# Designing a minibinder against archease

The target was archease from Planctomycetota, and the starting design was a 73-residue minibinder.

Target sequence: MYEMFEHTADLGIHVRAATLESLLVDAARGLTAVIATDPGRIEPTVEEHFAVAGADPAWLLLDWVAEVHAAFEVRRMLFRDFEVAVSESGLEATARGERYDPARHSLAHEVKAVTQHDLAVQPTADGWEARFIVDI

Starting binder: QREPYADYNEEELEKMLEYQKDRLKDFKEQAEELLEEKAKEGLEEEERARLEDQYRFQEKRIEYVEEKIEELQ

Here is the predicted structure of the unmutated complex.
Amino acid sequence: MYEMFEHTADLGIHVRAATLESLLVDAARGLTAVIATDPGRIEPTVEEHFAVAGADPAWLLLDWVAEVHAAFEVRRMLFRDFEVAVSESGLEATARGERYDPARHSLAHEVKAVTQHDLAVQPTADGWEARFIVDI
Amino acid sequence: QREPYADYNEEELEKMLEYQKDRLKDFKEQAEELLEEKAKEGLEEEERARLEDQYRFQEKRIEYVEEKIEELQ
């Protein structure tokens, strides 16, 4: 589960999930929802793979979300479906989506950067929660 | 075996290189801010230890991004 909130020229994403892997999936979904107005219109026809090194959950979240952001900024890839596996050495992920098509996709915000400002990732009684901020 | 960026064309490689350079700049600026915070007078031991840990992690993140930039060149 994720929620967006407004902050001066910035947008915050709050994520809650039962596991760290689910949290990372929902963080990527949250970023995608900032970029595209209707993520449900993204067809999962192209598969891309990602790897992020590190053991710190906040570091993993930030660098993972940065990889998803870079895929849009560099290659115009929009993803709908995500699978994330976490290990001691980092994460491995598979994302499925398609290249941005202006005839089928509407863009919401330009995301200039994913920032470390107010980044938080911690376990809770029922799972995990996280917060991160993007510059729009 | 998957090689980083193997299916990127020349324009995509240039864009990804610029993306990572911008991240590196941000990480280095944050590291400089941490050095300034660490140098402040009156820090409690716990705060100093916390700032040292944050600086060490930022150094590792800088190394990670520098490695990615090297792969793109």

All structures and binding effects here came from prediction, and none was measured.

The binder presented a loop and two helices to a largely helical target surface. Its Asp7, Tyr8 and Glu12 gathered around target Val74 and Arg75. Along the first helix, Met16 and Tyr19 lay against target Ala70, while Phe27 and Gln30 reached target Gln116. From the second helix, Lys60 and Arg61 rested on target Trp59.

Mutations always name binder residues. Each variant was built from and compared with the working design, the best one up to that point.

## 1. E12R/Q30R

Binder Glu12 formed salt bridges with target Arg75 and Arg99, and Gln30 lay against target Gln116. The mutations were predicted to compromise affinity severely. No reliable pose emerged. An arginine facing target arginines may have been repelled, although Q30R could also have contributed.

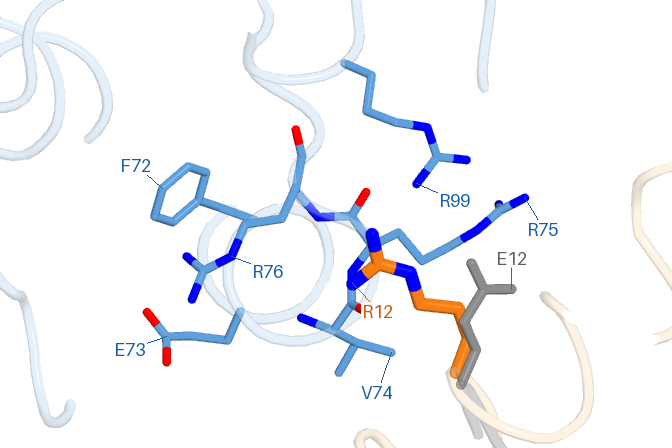
E12R overlaid on the earlier pose near target Val74, Arg75 and Arg99, with the old side chain gray, the new one orange and target residues blue. Here and below, any dashes link polar atoms that lie close in one sampled model; the text goes by what most predictions agree on, which may be fewer bonds.

## 2. Y19K

Binder Tyr19 hydrogen-bonded to target His69 and the Ala66 backbone, and packed against His69 and Ala70. The prediction was greatly reduced binding. The variant could not be placed with confidence, probably because a flexible, charged lysine could not reproduce a flat ring with a precisely held hydroxyl.

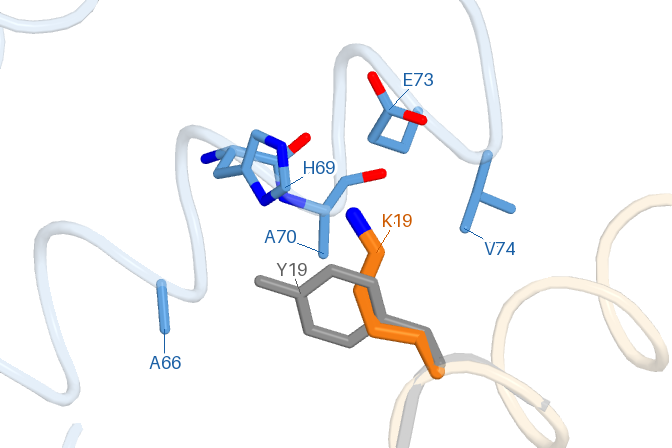
Y19K overlaid on the earlier pose near target Ala66, His69 and Ala70.

## 3. Y19N/Q30N

Asparagine replaced both Tyr19, beside target His69, and Gln30, beside target Gln116. This rendered the binder far less potent in the model. Again there was no dependable pose. Asparagine can form hydrogen bonds but may have been too short at position 19; the two effects were not separated.

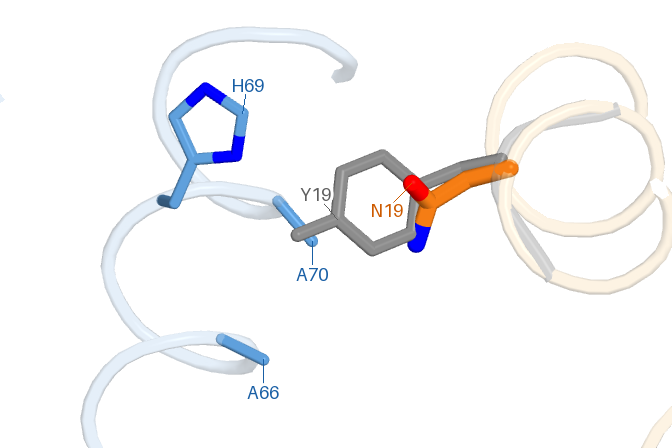
Y19N overlaid on the earlier pose near target Ala66, His69 and Ala70.

## 4. D26N/Q30S

Binder Asp26 had no lasting target contact, while Gln30 packed against target Gln116. The variant's predicted grip was tighter than before, and it became the working design. Asn26 grazed target Ala113 and Gln116, and Ser30 hydrogen-bonded to Gln116. The new bond or the removal of a charge could have helped.

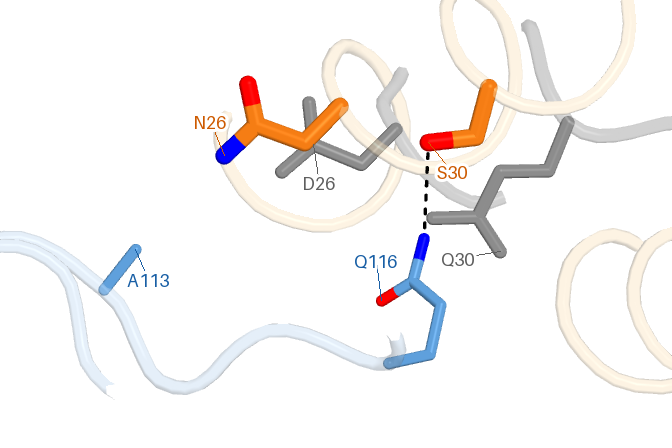
D26N and Q30S with target Ala113 and Gln116.

## 5. Y19V/R23W

Binder Tyr19 now also touched target Glu73, and Arg23 formed a salt bridge with target Asp63. The computed verdict was strongly unfavorable. Val19 only brushed target Ala70 and Val74, while Trp23 settled on Ala66. The binder shifted, losing its contacts from Phe27 and Ser30 to Gln116 and from Asp7 to Arg75. Nonpolar packing apparently could not replace the polar interactions.

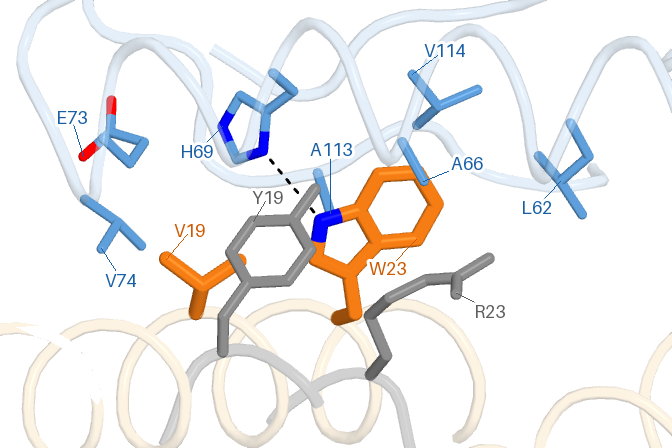
Y19V and R23W with target Ala66, His69 and Val74.

## 6. Y5N/Y8W

In the binder's loop, Tyr5 hydrogen-bonded to target Glu67 and Tyr8 lay against target Arg75. The mutations made the binder much less sticky in the prediction. Asn5 lost contact, Trp8 scarcely reached Arg75, and binder Asp7 and Glu12 lost their salt bridges to that arginine. The loop may have depended on the fit of either tyrosine or both.

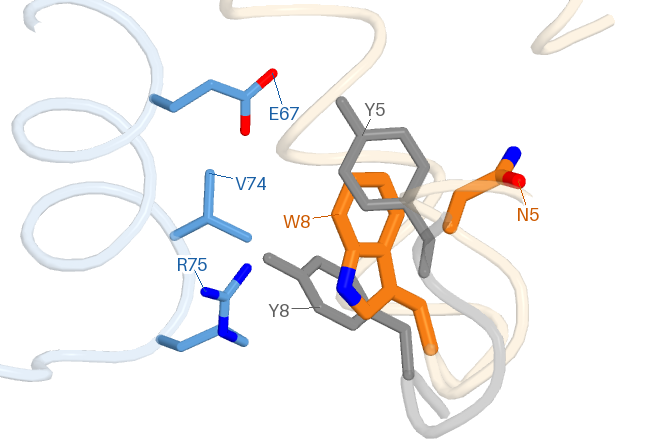
Y5N and Y8W with target Glu67, Val74 and Arg75.

## 7. Y19N

This mutation alone replaced the tyrosine bonded to target Ala66 and His69. It was predicted to compromise affinity heavily. No credible pose remained, so asparagine at 19 was disruptive even without Q30N. A short amide presumably supplied neither the reach nor the packing surface of tyrosine.

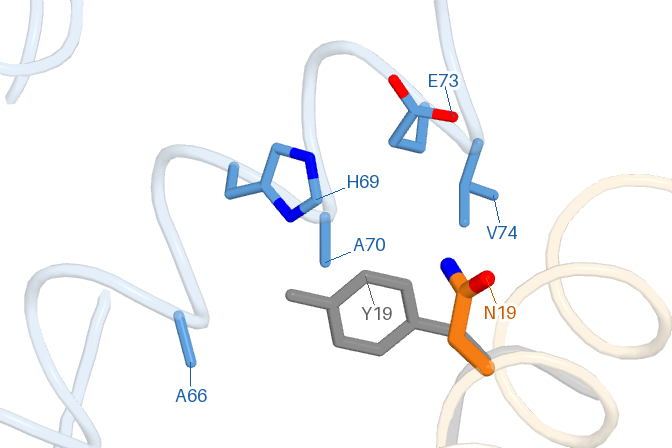
Y19N overlaid on the earlier pose near target Ala66, His69 and Glu73.

## 8. N26A/Y64D

Binder Asn26 lightly touched target Ala113 and Gln116, and Tyr64 packed against target Trp59 and Asp63. The predicted call was essentially unchanged binding, and the working design stayed. Neither new residue kept a steady contact, and the salt bridges from Asp7 and Glu12 to target Arg75 disappeared. These interactions seemed dispensable here.

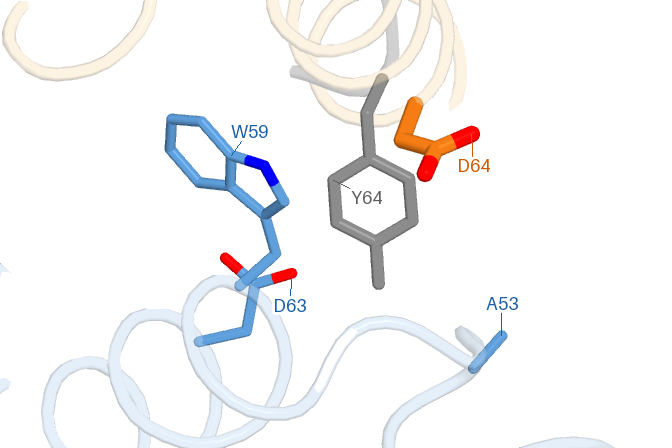
Y64D with target Ala53, Trp59 and Asp63.

## 9. K15R/K68R

Binder Lys15 rested on target Val74, and Lys68 paired with target Glu67. The mutations rendered the binder less potent, as modelled. Arg15 kept its packing and added a hydrogen bond to the Val74 backbone, but Arg68 left Glu67. The Arg75 salt bridges also broke, as they had without penalty in variant 8, making the Glu67 pairing a plausible but unproven cause.

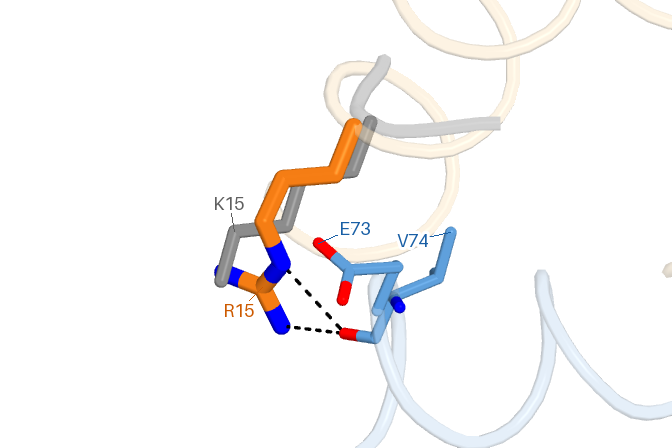
K15R with target Glu73 and Val74.

## 10. Y19F/S30Q

These mutations removed the Tyr19 hydroxyl at target Ala66 and His69 and replaced Ser30, which bonded to target Gln116. The expected grip was far looser, with no trustworthy pose. Because Gln30 had been compatible with the starting interface, suspicion fell mainly on the missing hydroxyl: an aromatic ring alone seemed insufficient.

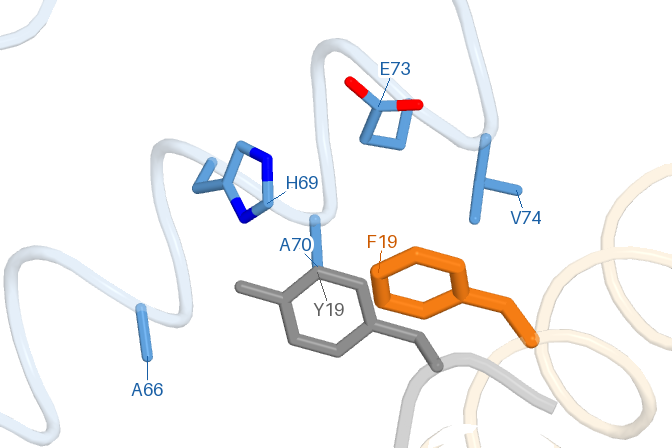
Y19F with target Ala66, His69 and Ala70.

## 11. Y19D/Y64A

One binder tyrosine, at 19, contacted target His69 and its neighbors; the other, at 64, contacted Trp59 and Asp63. The predicted verdict was very unfavorable. The binder adopted a different pose, with Asp19 near the like-charged target Asp56 and Ala64 out of contact. Given the earlier variants, losing Tyr19 was the likelier cause.

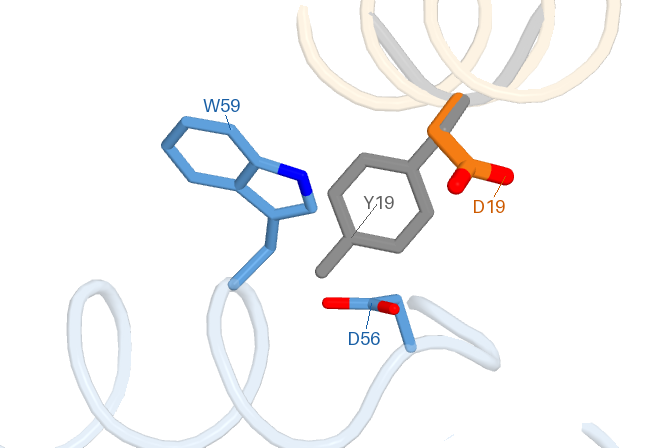
Y19D near target Asp56 and Trp59, with the old binder overlaid on the new pose.

## 12. D7G/M16E

Binder Asp7 paired with target Arg75, and Met16 covered target Ala70 and Val74. The modelled binder became far less sticky and had no convincing pose. Since the Asp7 salt bridge had proved expendable in variant 8, placing a charge on the nonpolar patch was the more likely problem, though glycine may also have loosened the loop.

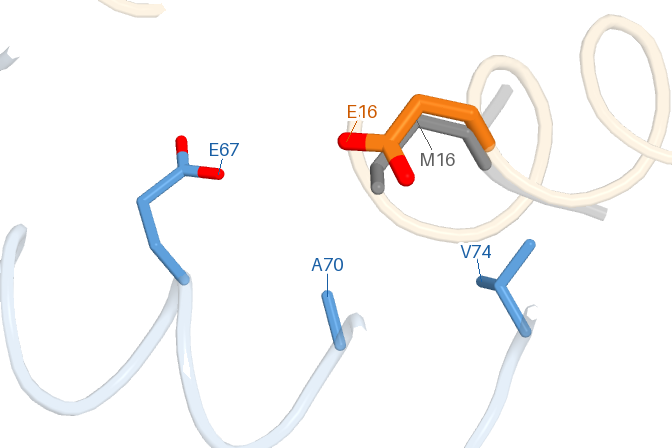
M16E with target Glu67, Ala70 and Val74.

## 13. K15E/Y19L

Binder Lys15 lay on target Val74, next to the site where Tyr19 met Ala66 and His69. The mutations sharply compromised predicted affinity. Glu15 still touched Val74, but Leu19 retained only packing on Ala70. The binder shifted, gaining contacts to target Glu48 and Arg99 while Phe27 and Ser30 left Gln116. Leucine's inability to make side-chain hydrogen bonds probably mattered.

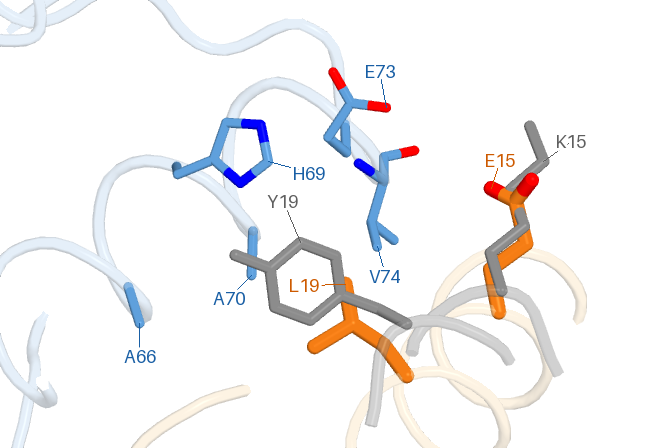
K15E and Y19L with target Ala66, His69, Ala70 and Val74.

## 14. K15E/R23G

Here the mutations replaced Lys15, on target Val74, and Arg23, paired with target Asp63. Predicted binding stayed about level, and neither was carried forward. Glu15 preserved the packing, while Gly23 made no steady contact. New contacts from binder Tyr8 to Arg75 and from Phe57 to Leu62 and Gln116 may have offset lost polar interactions. Tolerance of K15E here pointed to Y19L as the trouble in variant 13.

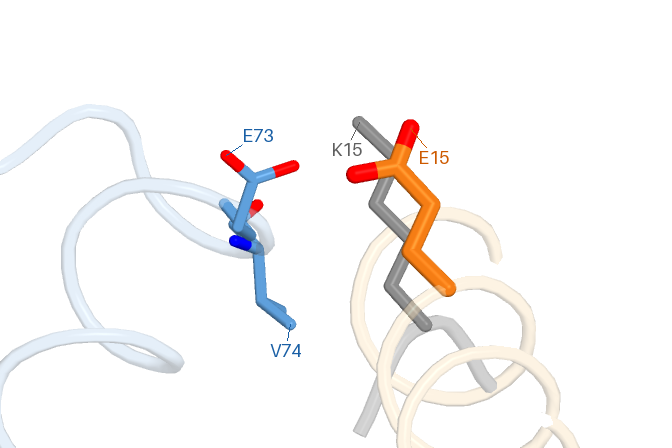
K15E with target Glu73 and Val74.

## 15. R2S/Y64H

Binder Arg2 touched target His49, and Tyr64 lay against target Trp59 and Asp63. The binder was predicted to be neither more nor less potent, so the working design was kept. Ser2 lost contact, while His64 stayed on Trp59 and hydrogen-bonded to Asp63. An added hydrogen bond thus did not guarantee a net gain.

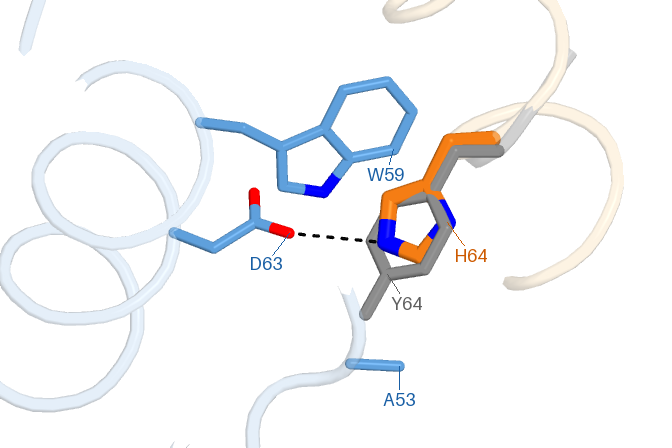
Y64H with target Trp59 and Asp63.

## 16. Q54K/Q58N

In the binder's second helix, Gln54 had no steady target contact and Gln58 packed against target Gln116. The computed grip tightened, and both mutations entered the working design. Asn58 hydrogen-bonded to Gln116, perhaps because its shorter side chain positioned the amide better. Lys54 remained out of contact, but an indirect contribution could not be excluded.

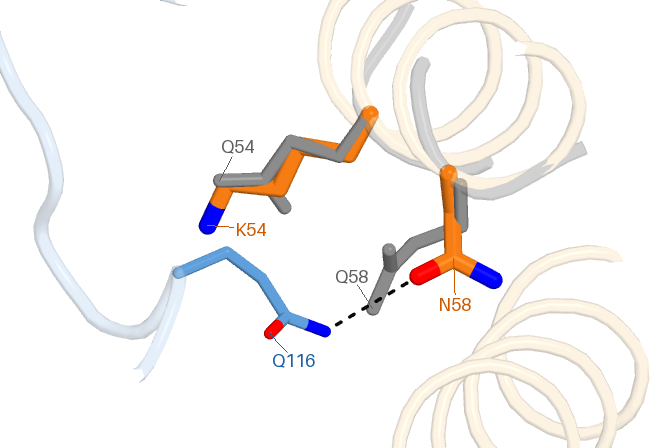
Q54K and Q58N with target Gln116.

## 17. Y64S

In the updated working design, Tyr64 packed against target Asp63. The predicted verdict was favorable, and Y64S was carried forward. Ser64 touched target Trp59 instead. Less bulk may have let the helix settle, but the contacts did not fully explain the gain, and replacing this tyrosine had brought no net benefit in earlier paired variants.

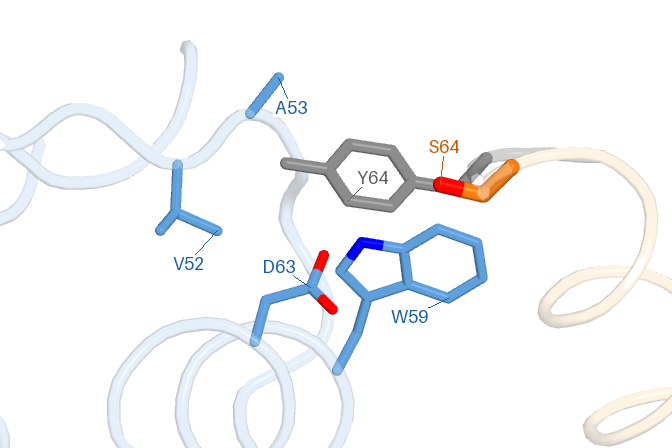
Y64S with target Trp59 and Asp63.

## 18. S30I

By this point, binder Ser30 made only glancing contact with target Gln116. The mutation left the binder about as sticky as before in the model and was not kept. Ile30 packed against target Trp59 in a shifted pose. New salt bridges to target Arg99 and Glu67 appeared to balance losses that included binder Tyr5's bond to Glu67 and Asp7's to Arg75.

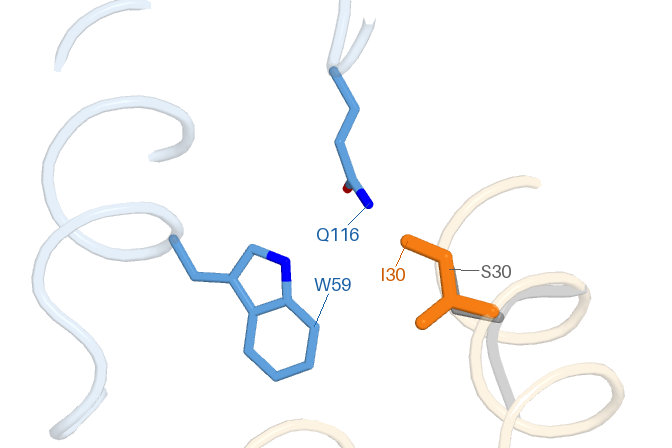
S30I near target Trp59 and Gln116, with the old binder overlaid on the new pose.

## The resulting design

Variant 17 was the best overall, carrying D26N/Q30S/Q54K/Q58N/Y64S. It was predicted to bind far better than the starting design, with a confidently modelled interface.

Final binder: QREPYADYNEEELEKMLEYQKDRLKNFKESAEELLEEKAKEGLEEEERARLEDKYRFNEKRIESVEEKIEELQ

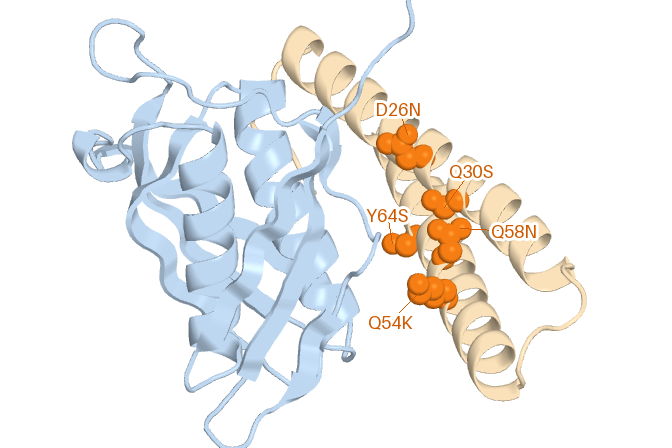
The final complex, with the target pale blue, the binder pale orange and the side chains that differ from the start as orange spheres.

## What this target asked of a binder

Above all, the predictions favored tyrosine at binder position 19, packing against target His69, Ala70 and Glu73 and hydrogen-bonding to His69 and the Ala66 backbone. Every variant lacking it fared far worse. They also appeared to favor nonpolar Met16 over target Ala70 and Val74, and the loop's Tyr5 and Tyr8 at Glu67 and Arg75, although these were changed only in paired mutations.

Around target Trp59, Leu62 and Gln116, the favored design combined packing from binder Phe27, Phe57, Lys60 and Arg61 with small polar residues at 26, 30, 58 and 64. Asn58 bonded to Gln116, and Ser64 was the only gain traced to a single mutation.

Complementary charges completed the interface: binder Asp7 and Glu12 faced target Arg75, Arg23 and Arg61 faced Asp63, and Lys68 faced Glu67. Several of these pairings could be lost at little predicted cost. The changes to avoid were any replacement of Tyr19 and, more tentatively, a charge at 16, a positive residue at 12, altering both loop tyrosines, or swapping Lys15 and Lys68 together for arginine.